# Substitutions in a minibinder against an anti-sigma factor antagonist

The target was the anti-sigma factor antagonist from an Oscillospiraceae bacterium.

Target sequence: MKMQKDVTFSENEKTLIAYIKCDIDHHTARRMREKIDSELFLKKPQLLIIDFSDVGFMDSSGLGLILGRVERATALRASVRVVGLSPTLMKLVRLAGIERVPNLSVSK

Starting binder sequence: SPIEKLPPKLQPLALMIGSIGENFDGIEEIAKIFDESKSLKEFFEELKKKAKSPIVKFMIGLQKDLVKKENITKEEVKEVLEVLLQ

A model of the two together, with the target as the first chain:
């Protein structure tokens, strides 16, 4: 549905889960960033999980989305976990060195 | 993706530079800093100076390390930036 949100959320105790619902480019990444940051500020979780299970494609803006969330979550004393990356997207994340960033874990 | 058309040794650099574009005034600002720099050493120094976040400074460090490791030339960095500006 064209009105489907680009990111949706659930909360589980001290965990906030952001489900990415569309492919990521510089337009969608900007909107996702704003929505995730608002939820981080409001909910103040200990852990942010960004779930990429529904993401078929992302450009470098998707990598920037991850980096920016680590920065914001760190300032709020939360950690970040990225899950659900396809094998292709996992390769992009590893090539860009993203998993070497402190306070970030990348898993299935 | 236009990054896939780059030589394999340049593709990680393109991803790394692209990932920090939003912390600058787009790739256009990074390209301007590149054009105004006389060397890759000066380029990375100016990028770090203008970066406002420790995460972005960390990523710039990774870019510099990759350039050294792979013996990437200033002309090859230019090629990366041209692809990213498409």

All structures and binding effects described here were predicted computationally, and none was measured experimentally.

## Phe58Tyr

The first design added a hydroxyl group to Phe58, which lay in helix 4 of the binder against target Arg100 and Val101. With Phe58Tyr introduced, the predicted affinity for the target held steady. The tyrosine touched Val101 but no longer Arg100, and its hydroxyl appeared to find no partner. The starting sequence was retained.

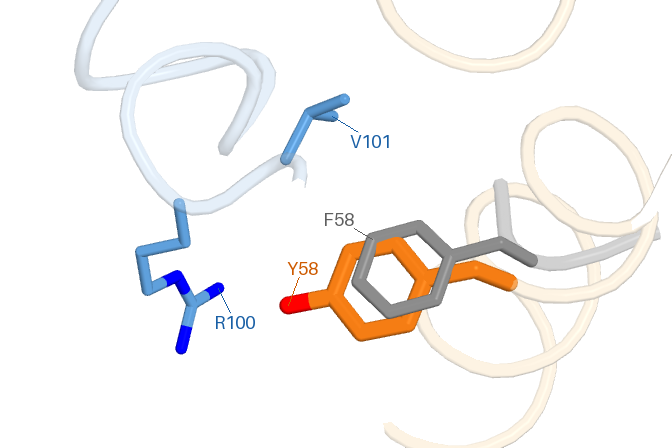
Phe58Tyr, with the old side chain in gray, the new one in orange, and target Arg100 and Val101 in blue. Throughout, dashed lines are the polar contacts of just the one model drawn; only those that persist from model to model count as bonds in the text.

## Pro12Tyr and Phe58Val

This design enlarged Pro12, which rested on target Leu95 from binder helix 1, and shortened Phe58, the neighbor of target Arg100 and Val101. Carrying Pro12Tyr and Phe58Val, the binder was predicted to bind far worse than the starting design. No reliable arrangement of the complex emerged. Crowding by the tyrosine or loss of the aromatic surface at position 58 may have been responsible, but the effects could not be separated. Both substitutions were discarded.

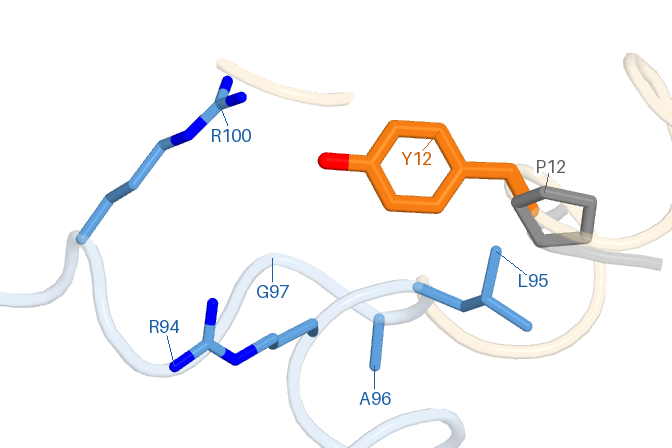
Pro12Tyr beside the target segment containing Arg94, Leu95 and Ala96.

## Leu15Pro

Proline replaced Leu15, a helix 1 residue in contact with target Leu63 and Leu92. If Leu15Pro was made, binding was expected to be comparable to that of the starting design. The proline lay against target Leu95 and Ala96 instead. Although proline often disrupts helices, these alternative nonpolar contacts may have offset any cost. The substitution was not kept.

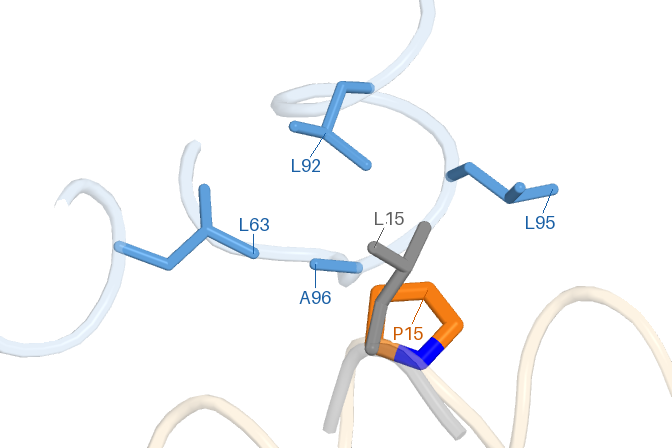
Leu15Pro among target Leu63, Leu92, Leu95 and Ala96.

## Met59Tyr

Met59, which reached from binder helix 4 to target Leu67 and Ile98, was changed to tyrosine. The model suggested that Met59Tyr left affinity far higher than before. Tyr59 preserved both contacts, extended to target Val101 and formed a hydrogen bond with the backbone of target Ala96. Elsewhere, binder Leu15 gained contact with target Leu95, while binder Phe58 lost contact with target Arg100.

The rigid ring probably filled this hydrophobic site more completely than the flexible methionine, while placing a hydroxyl where the target backbone could satisfy it. This became the best design so far.

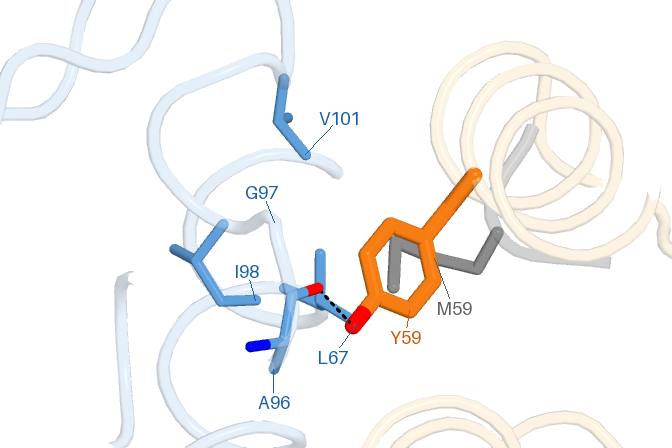
Met59Tyr with target Leu67, Ala96, Ile98 and Val101.

## Ser19Ala and Asp25Gly

Two substitutions were added to the Tyr59 binder, one at Ser19 in helix 1, which touched target Leu63, and one at Asp25, a loop residue without a persistent target contact. As long as Ser19Ala and Asp25Gly were included, the binder was predicted to outbind the best design so far.

Ala19 still touched Leu63, and Gly25 remained without a partner. Alanine favors helices and would spare a hydroxyl from burial against leucine, whereas glycine might have relaxed the loop. Neither was tested alone, so the gain belonged to the pair, and both were carried forward with Met59Tyr.

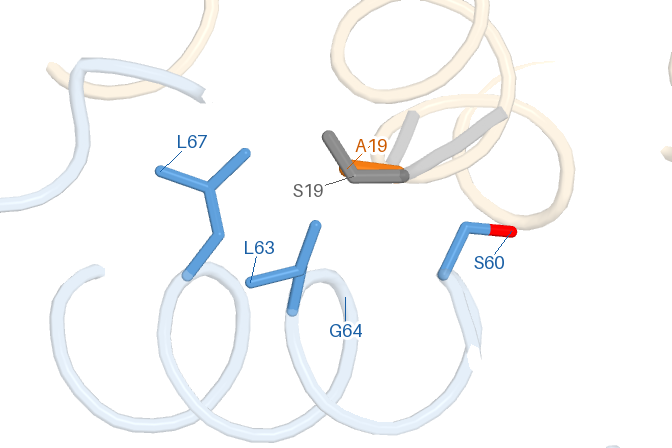
Ser19Ala facing target Ser60, Leu63, Gly64 and Leu67.

## Leu40Pro

Leu40, in binder helix 3, made no lasting contact with the target. After Leu40Pro, the modelled interface was plausibly as stable as before. The proline did not engage the target either, although binder Ile55 picked up a contact with target Pro102. That addition brought no evident benefit, and leucine was retained.

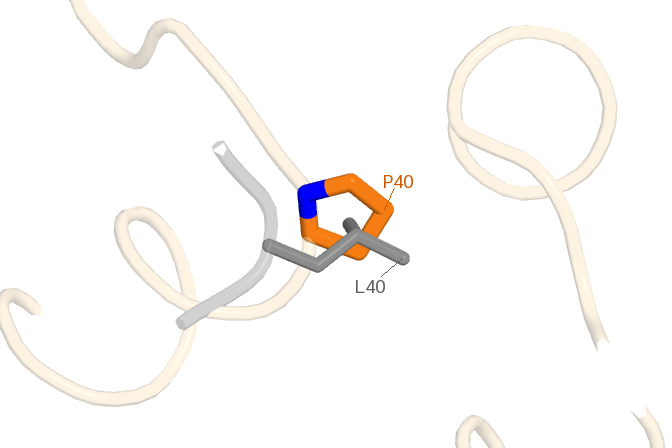
Leu40Pro, with no target residue near enough to be drawn.

## Ile3Val

Ile3, in a loop near the binder's amino terminus, had no regular partner on the target. With Ile3Val introduced, the computed affinity was essentially unchanged. Valine likewise stayed clear of the target, so shortening the side chain probably removed nothing that binding required. It was not adopted.

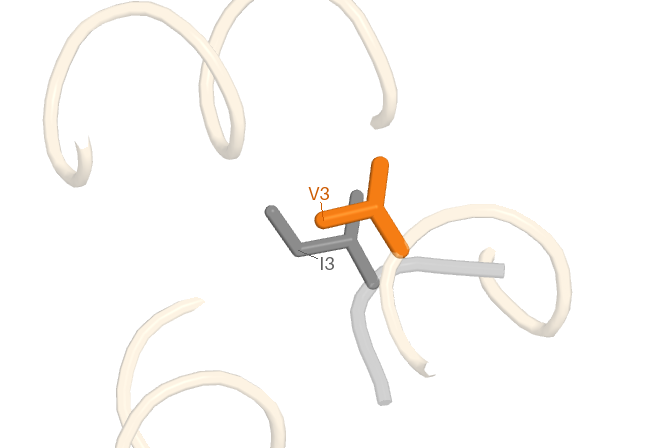
Ile3Val in the binder, with the target out of range of the view.

## Leu62Met

Leu62 in binder helix 4, which leaned on target Arg100, was exchanged for the longer, unbranched methionine. Carrying Leu62Met, the binder was predicted to bind like the best design so far. Met62 reached target Gly97 as well as Arg100, but the added contact may have been too slight to repay the ordering of a more flexible side chain. Leucine stayed in place.

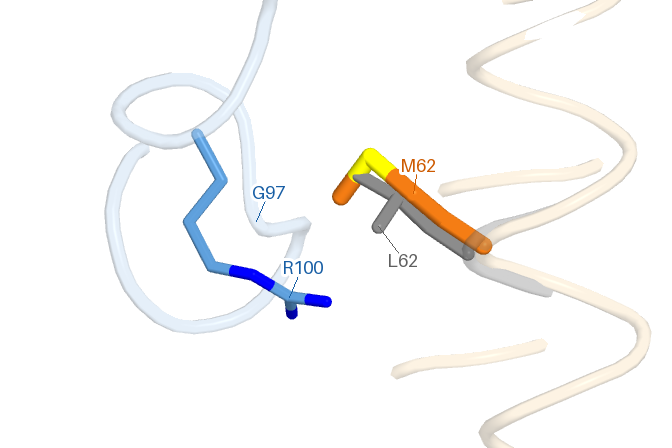
Leu62Met next to target Gly97 and Arg100.

## Lys38Gly and Leu62Met

The replacement of Leu62, beside target Arg100, was next combined with glycine at Lys38, a binder loop residue with no sustained target contact. If Lys38Gly and Leu62Met were both made, predicted binding remained comparable. Met62 again met target Gly97 and Arg100, and Gly38 formed no stable contact. Since Leu62Met alone had behaved similarly, the lysine seemed dispensable for binding. Neither substitution was kept.

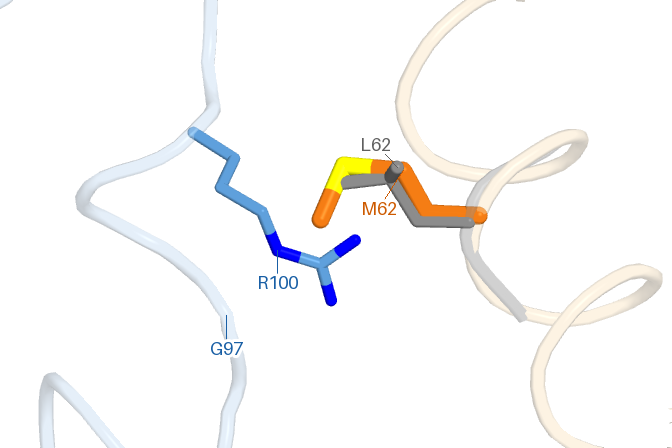
Leu62Met in the paired design, shown with target Gly97 and Arg100.

## Tyr59Arg

Arginine replaced binder Tyr59, which contacted target Leu67, Ile98 and Val101 and hydrogen-bonded to the backbone of target Ala96. The model suggested that Tyr59Arg left affinity far lower than before. The binder could not be placed on the target with confidence, so the arginine's contacts were unknown.

Arginine is long and can donate hydrogen bonds, but it would have brought a charge among hydrophobic side chains. The order of preference, tyrosine over methionine over arginine, was consistent with a site that rewarded a largely nonpolar ring and penalized buried charge. Tyr59 was retained.

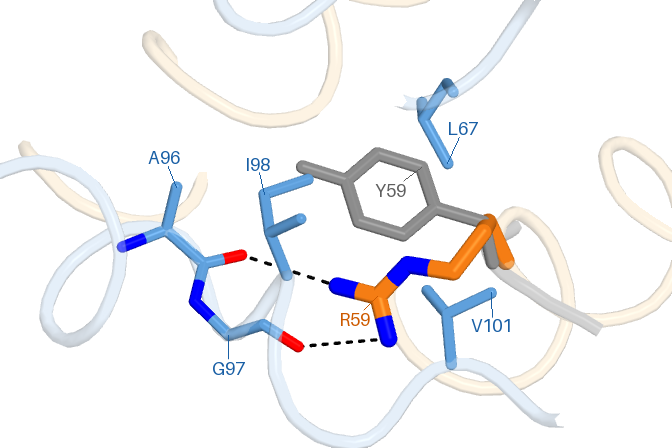
Tyr59Arg shown with target Leu67, Ala96, Ile98 and Val101.

## Glu46Lys

This design reversed the charge of Glu46, a residue of binder helix 3 that did not consistently touch the target. With Glu46Lys included, the binder was expected to track the best design so far closely. Lys46 also lay away from the interface. A salt bridge appeared between binder Glu22 and target Arg30, but such pairs often contribute little when exposed to water, which may have applied here. The substitution was set aside.

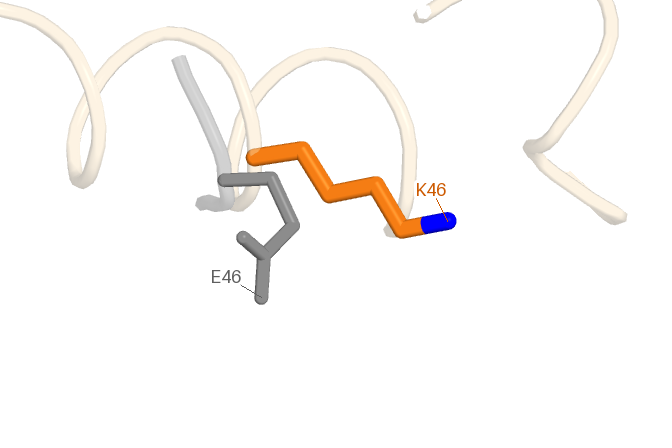
Glu46Lys, with no target residue close enough to appear.

## Leu15Met

Binder Leu15, which by now touched target Leu63, Leu92 and Leu95, was changed to methionine. The predicted interface after Leu15Met was plausibly as stable as before. Met15 kept Leu63 and Leu92 but traded Leu95 for target Asp59 and Ser60. Together with the earlier proline result, this suggested that several nonpolar shapes could find equivalent contacts here. Leucine was kept.

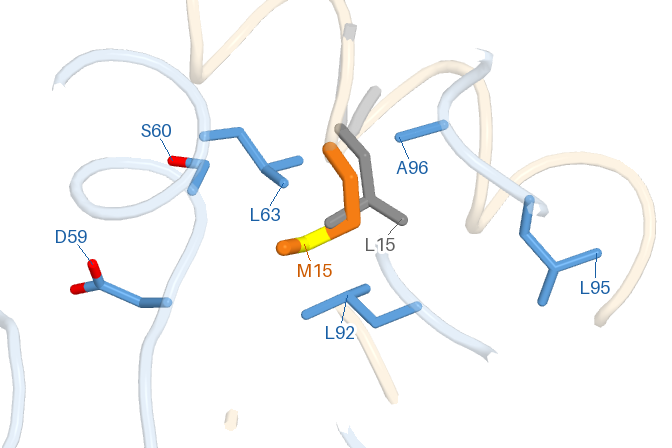
Leu15Met among target Asp59, Ser60, Leu63, Leu92 and Leu95.

## Ala19Glu and Phe58Tyr

Glutamate replaced binder Ala19, which sat against target Leu63, and tyrosine replaced Phe58, now against target Val101 and Pro102. With Ala19Glu and Phe58Tyr introduced, the predicted affinity fell sharply. The complex was too uncertain for contacts to be assigned.

Phe58Tyr alone had been neutral, albeit in the starting sequence, so glutamate was the likelier cause. A position that accommodated serine and alanine may have had neither room nor solvent access for a larger, charged group. Both substitutions were dropped.

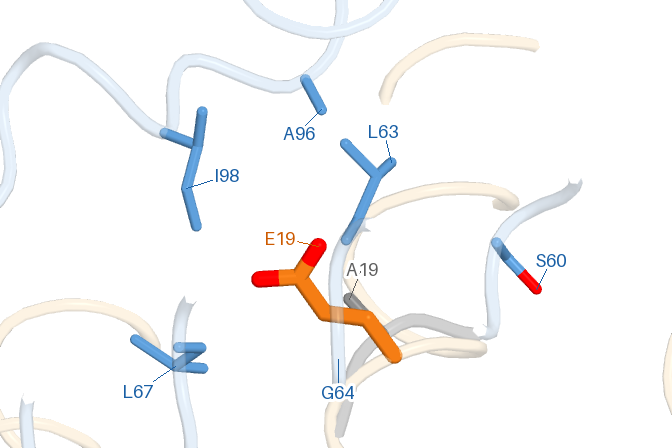
Ala19Glu opposite target Ser60, Leu63, Gly64 and Leu67.

## Ile55Leu

Ile55 in binder helix 4, which lay against target Val70 and Glu71, was replaced by its isomer leucine. Carrying Ile55Leu, the binder was computed to bind about as well as the best design so far. Leu55 held both contacts and added target Val101 and Pro102, while binder Ser53 gained a hydrogen bond to target Glu71. These additions did not explain the unchanged outcome, and the substitution was not carried forward.

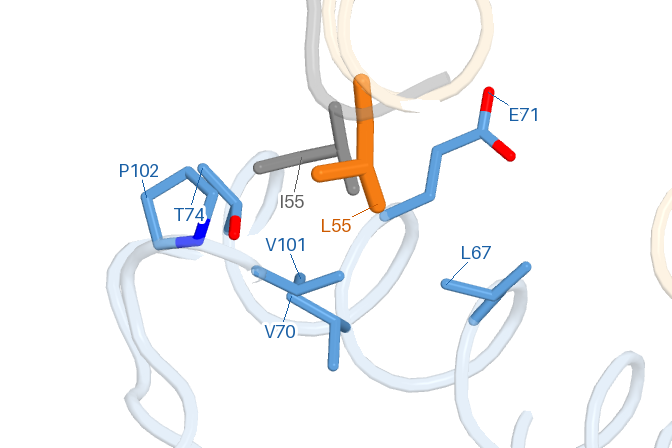
Ile55Leu with target Val70, Glu71, Val101 and Pro102.

## Ile3Val and Leu62Met

This design combined substitutions at Ile3, in a binder loop away from the target, and Leu62, which adjoined target Arg100. If Ile3Val and Leu62Met were made together, binding was likely, according to the model, to be comparable. Val3 remained unengaged, and Met62 once more spanned target Gly97 and Arg100. The two individually neutral substitutions showed no sign of cooperating, and neither was adopted.

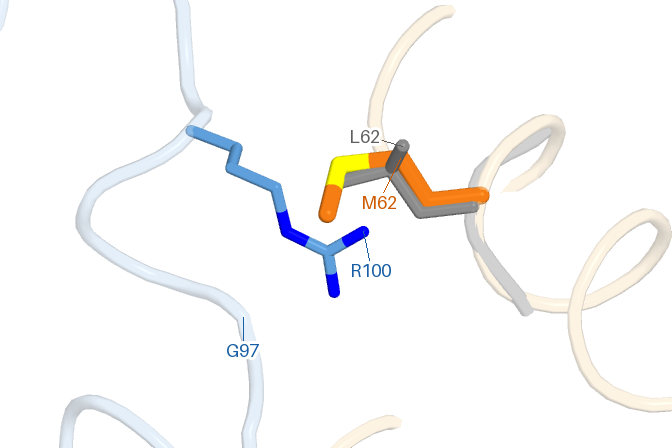
Leu62Met in this combination, alongside target Gly97 and Arg100.

## Ile55Glu

A negative charge was placed at binder Ile55, the neighbor of target Val70 and Glu71. The model suggested that Ile55Glu left affinity about where it was. Glu55 touched target Thr74 instead, binder Ser53 hydrogen-bonded to target Glu71, and binder Val56 met target Leu67. The position was probably open enough for the carboxylate to avoid the like-charged Glu71 while neighboring residues compensated. Isoleucine was retained.

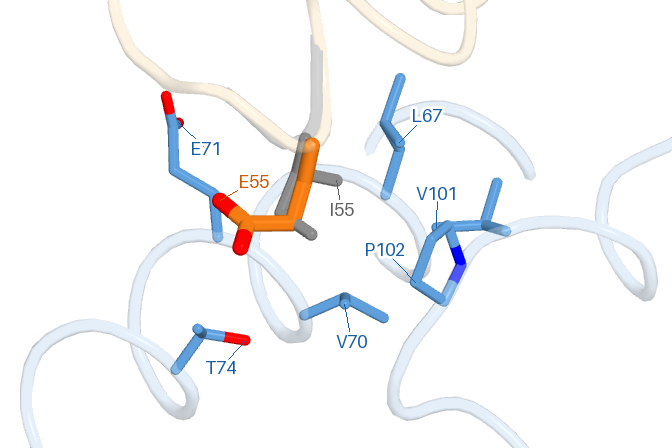
Ile55Glu near target Leu67, Val70, Glu71 and Thr74.

## Phe44Ala

Phe44 in binder helix 3, which had no persistent target contact, was shortened to alanine. With Phe44Ala included, the binder was predicted to stay level with the best design so far. Ala44 did not reach the target either, which probably accounted for the result, although removing a large ring could still affect the binder's own folding. The substitution was not kept.

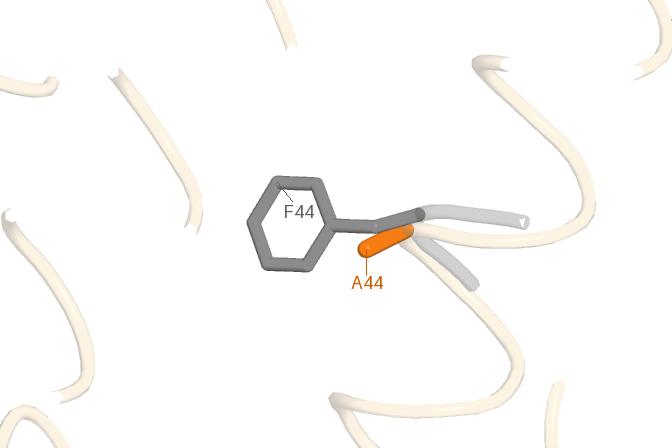
Phe44Ala, with no target residue within drawing distance.

## Met59Tyr, Ser19Ala and Asp25Gly in combination

The best design overall carried Met59Tyr, Ser19Ala and Asp25Gly. It was predicted to bind far better than the starting design, and its interface was modelled with confidence.

Final binder sequence: SPIEKLPPKLQPLALMIGAIGENFGGIEEIAKIFDESKSLKEFFEELKKKAKSPIVKFYIGLQKDLVKKENITKEEVKEVLEVLLQ

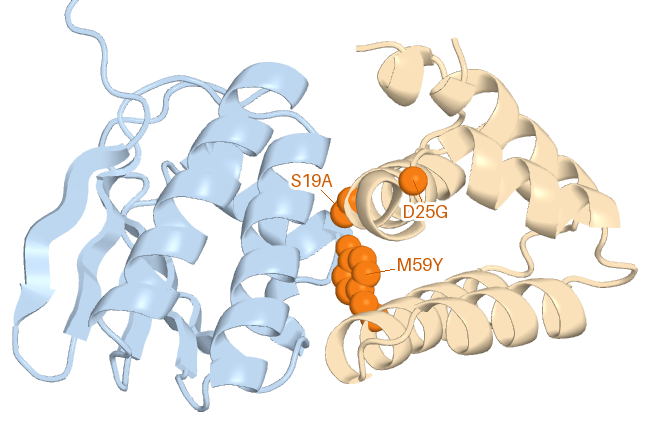
The final complex, with the target in pale blue, the binder in pale orange, and side chains that differ from the start as orange spheres.

The predictions favored a binder that covered the target's hydrophobic surface with helices 1 and 4. The clearest preference was for tyrosine at binder position 59, where it joined nonpolar contact with target Leu67, Ile98 and Val101 to a hydrogen bond with the Ala96 backbone. In helix 1, a small side chain was favored at position 19, against target Leu63, while nonpolar Pro12, Leu15 and Met16 covered target Leu63, Leu92, Leu95 and Ala96. Binder Glu22 formed a salt bridge with target Arg33, and binder Asn23 a hydrogen bond with target Glu71, although positions 16, 22 and 23 were never varied.

Other binder positions were more permissive. Position 15 accepted proline or methionine, 55 leucine or glutamate, 58 either aromatic residue tried, and 62 methionine, all without predicted gain. The predictions argued against arginine at position 59 and, less directly, against a larger, charged residue at 19. They also disfavored combining a bulky residue at 12 with loss of the ring at 58.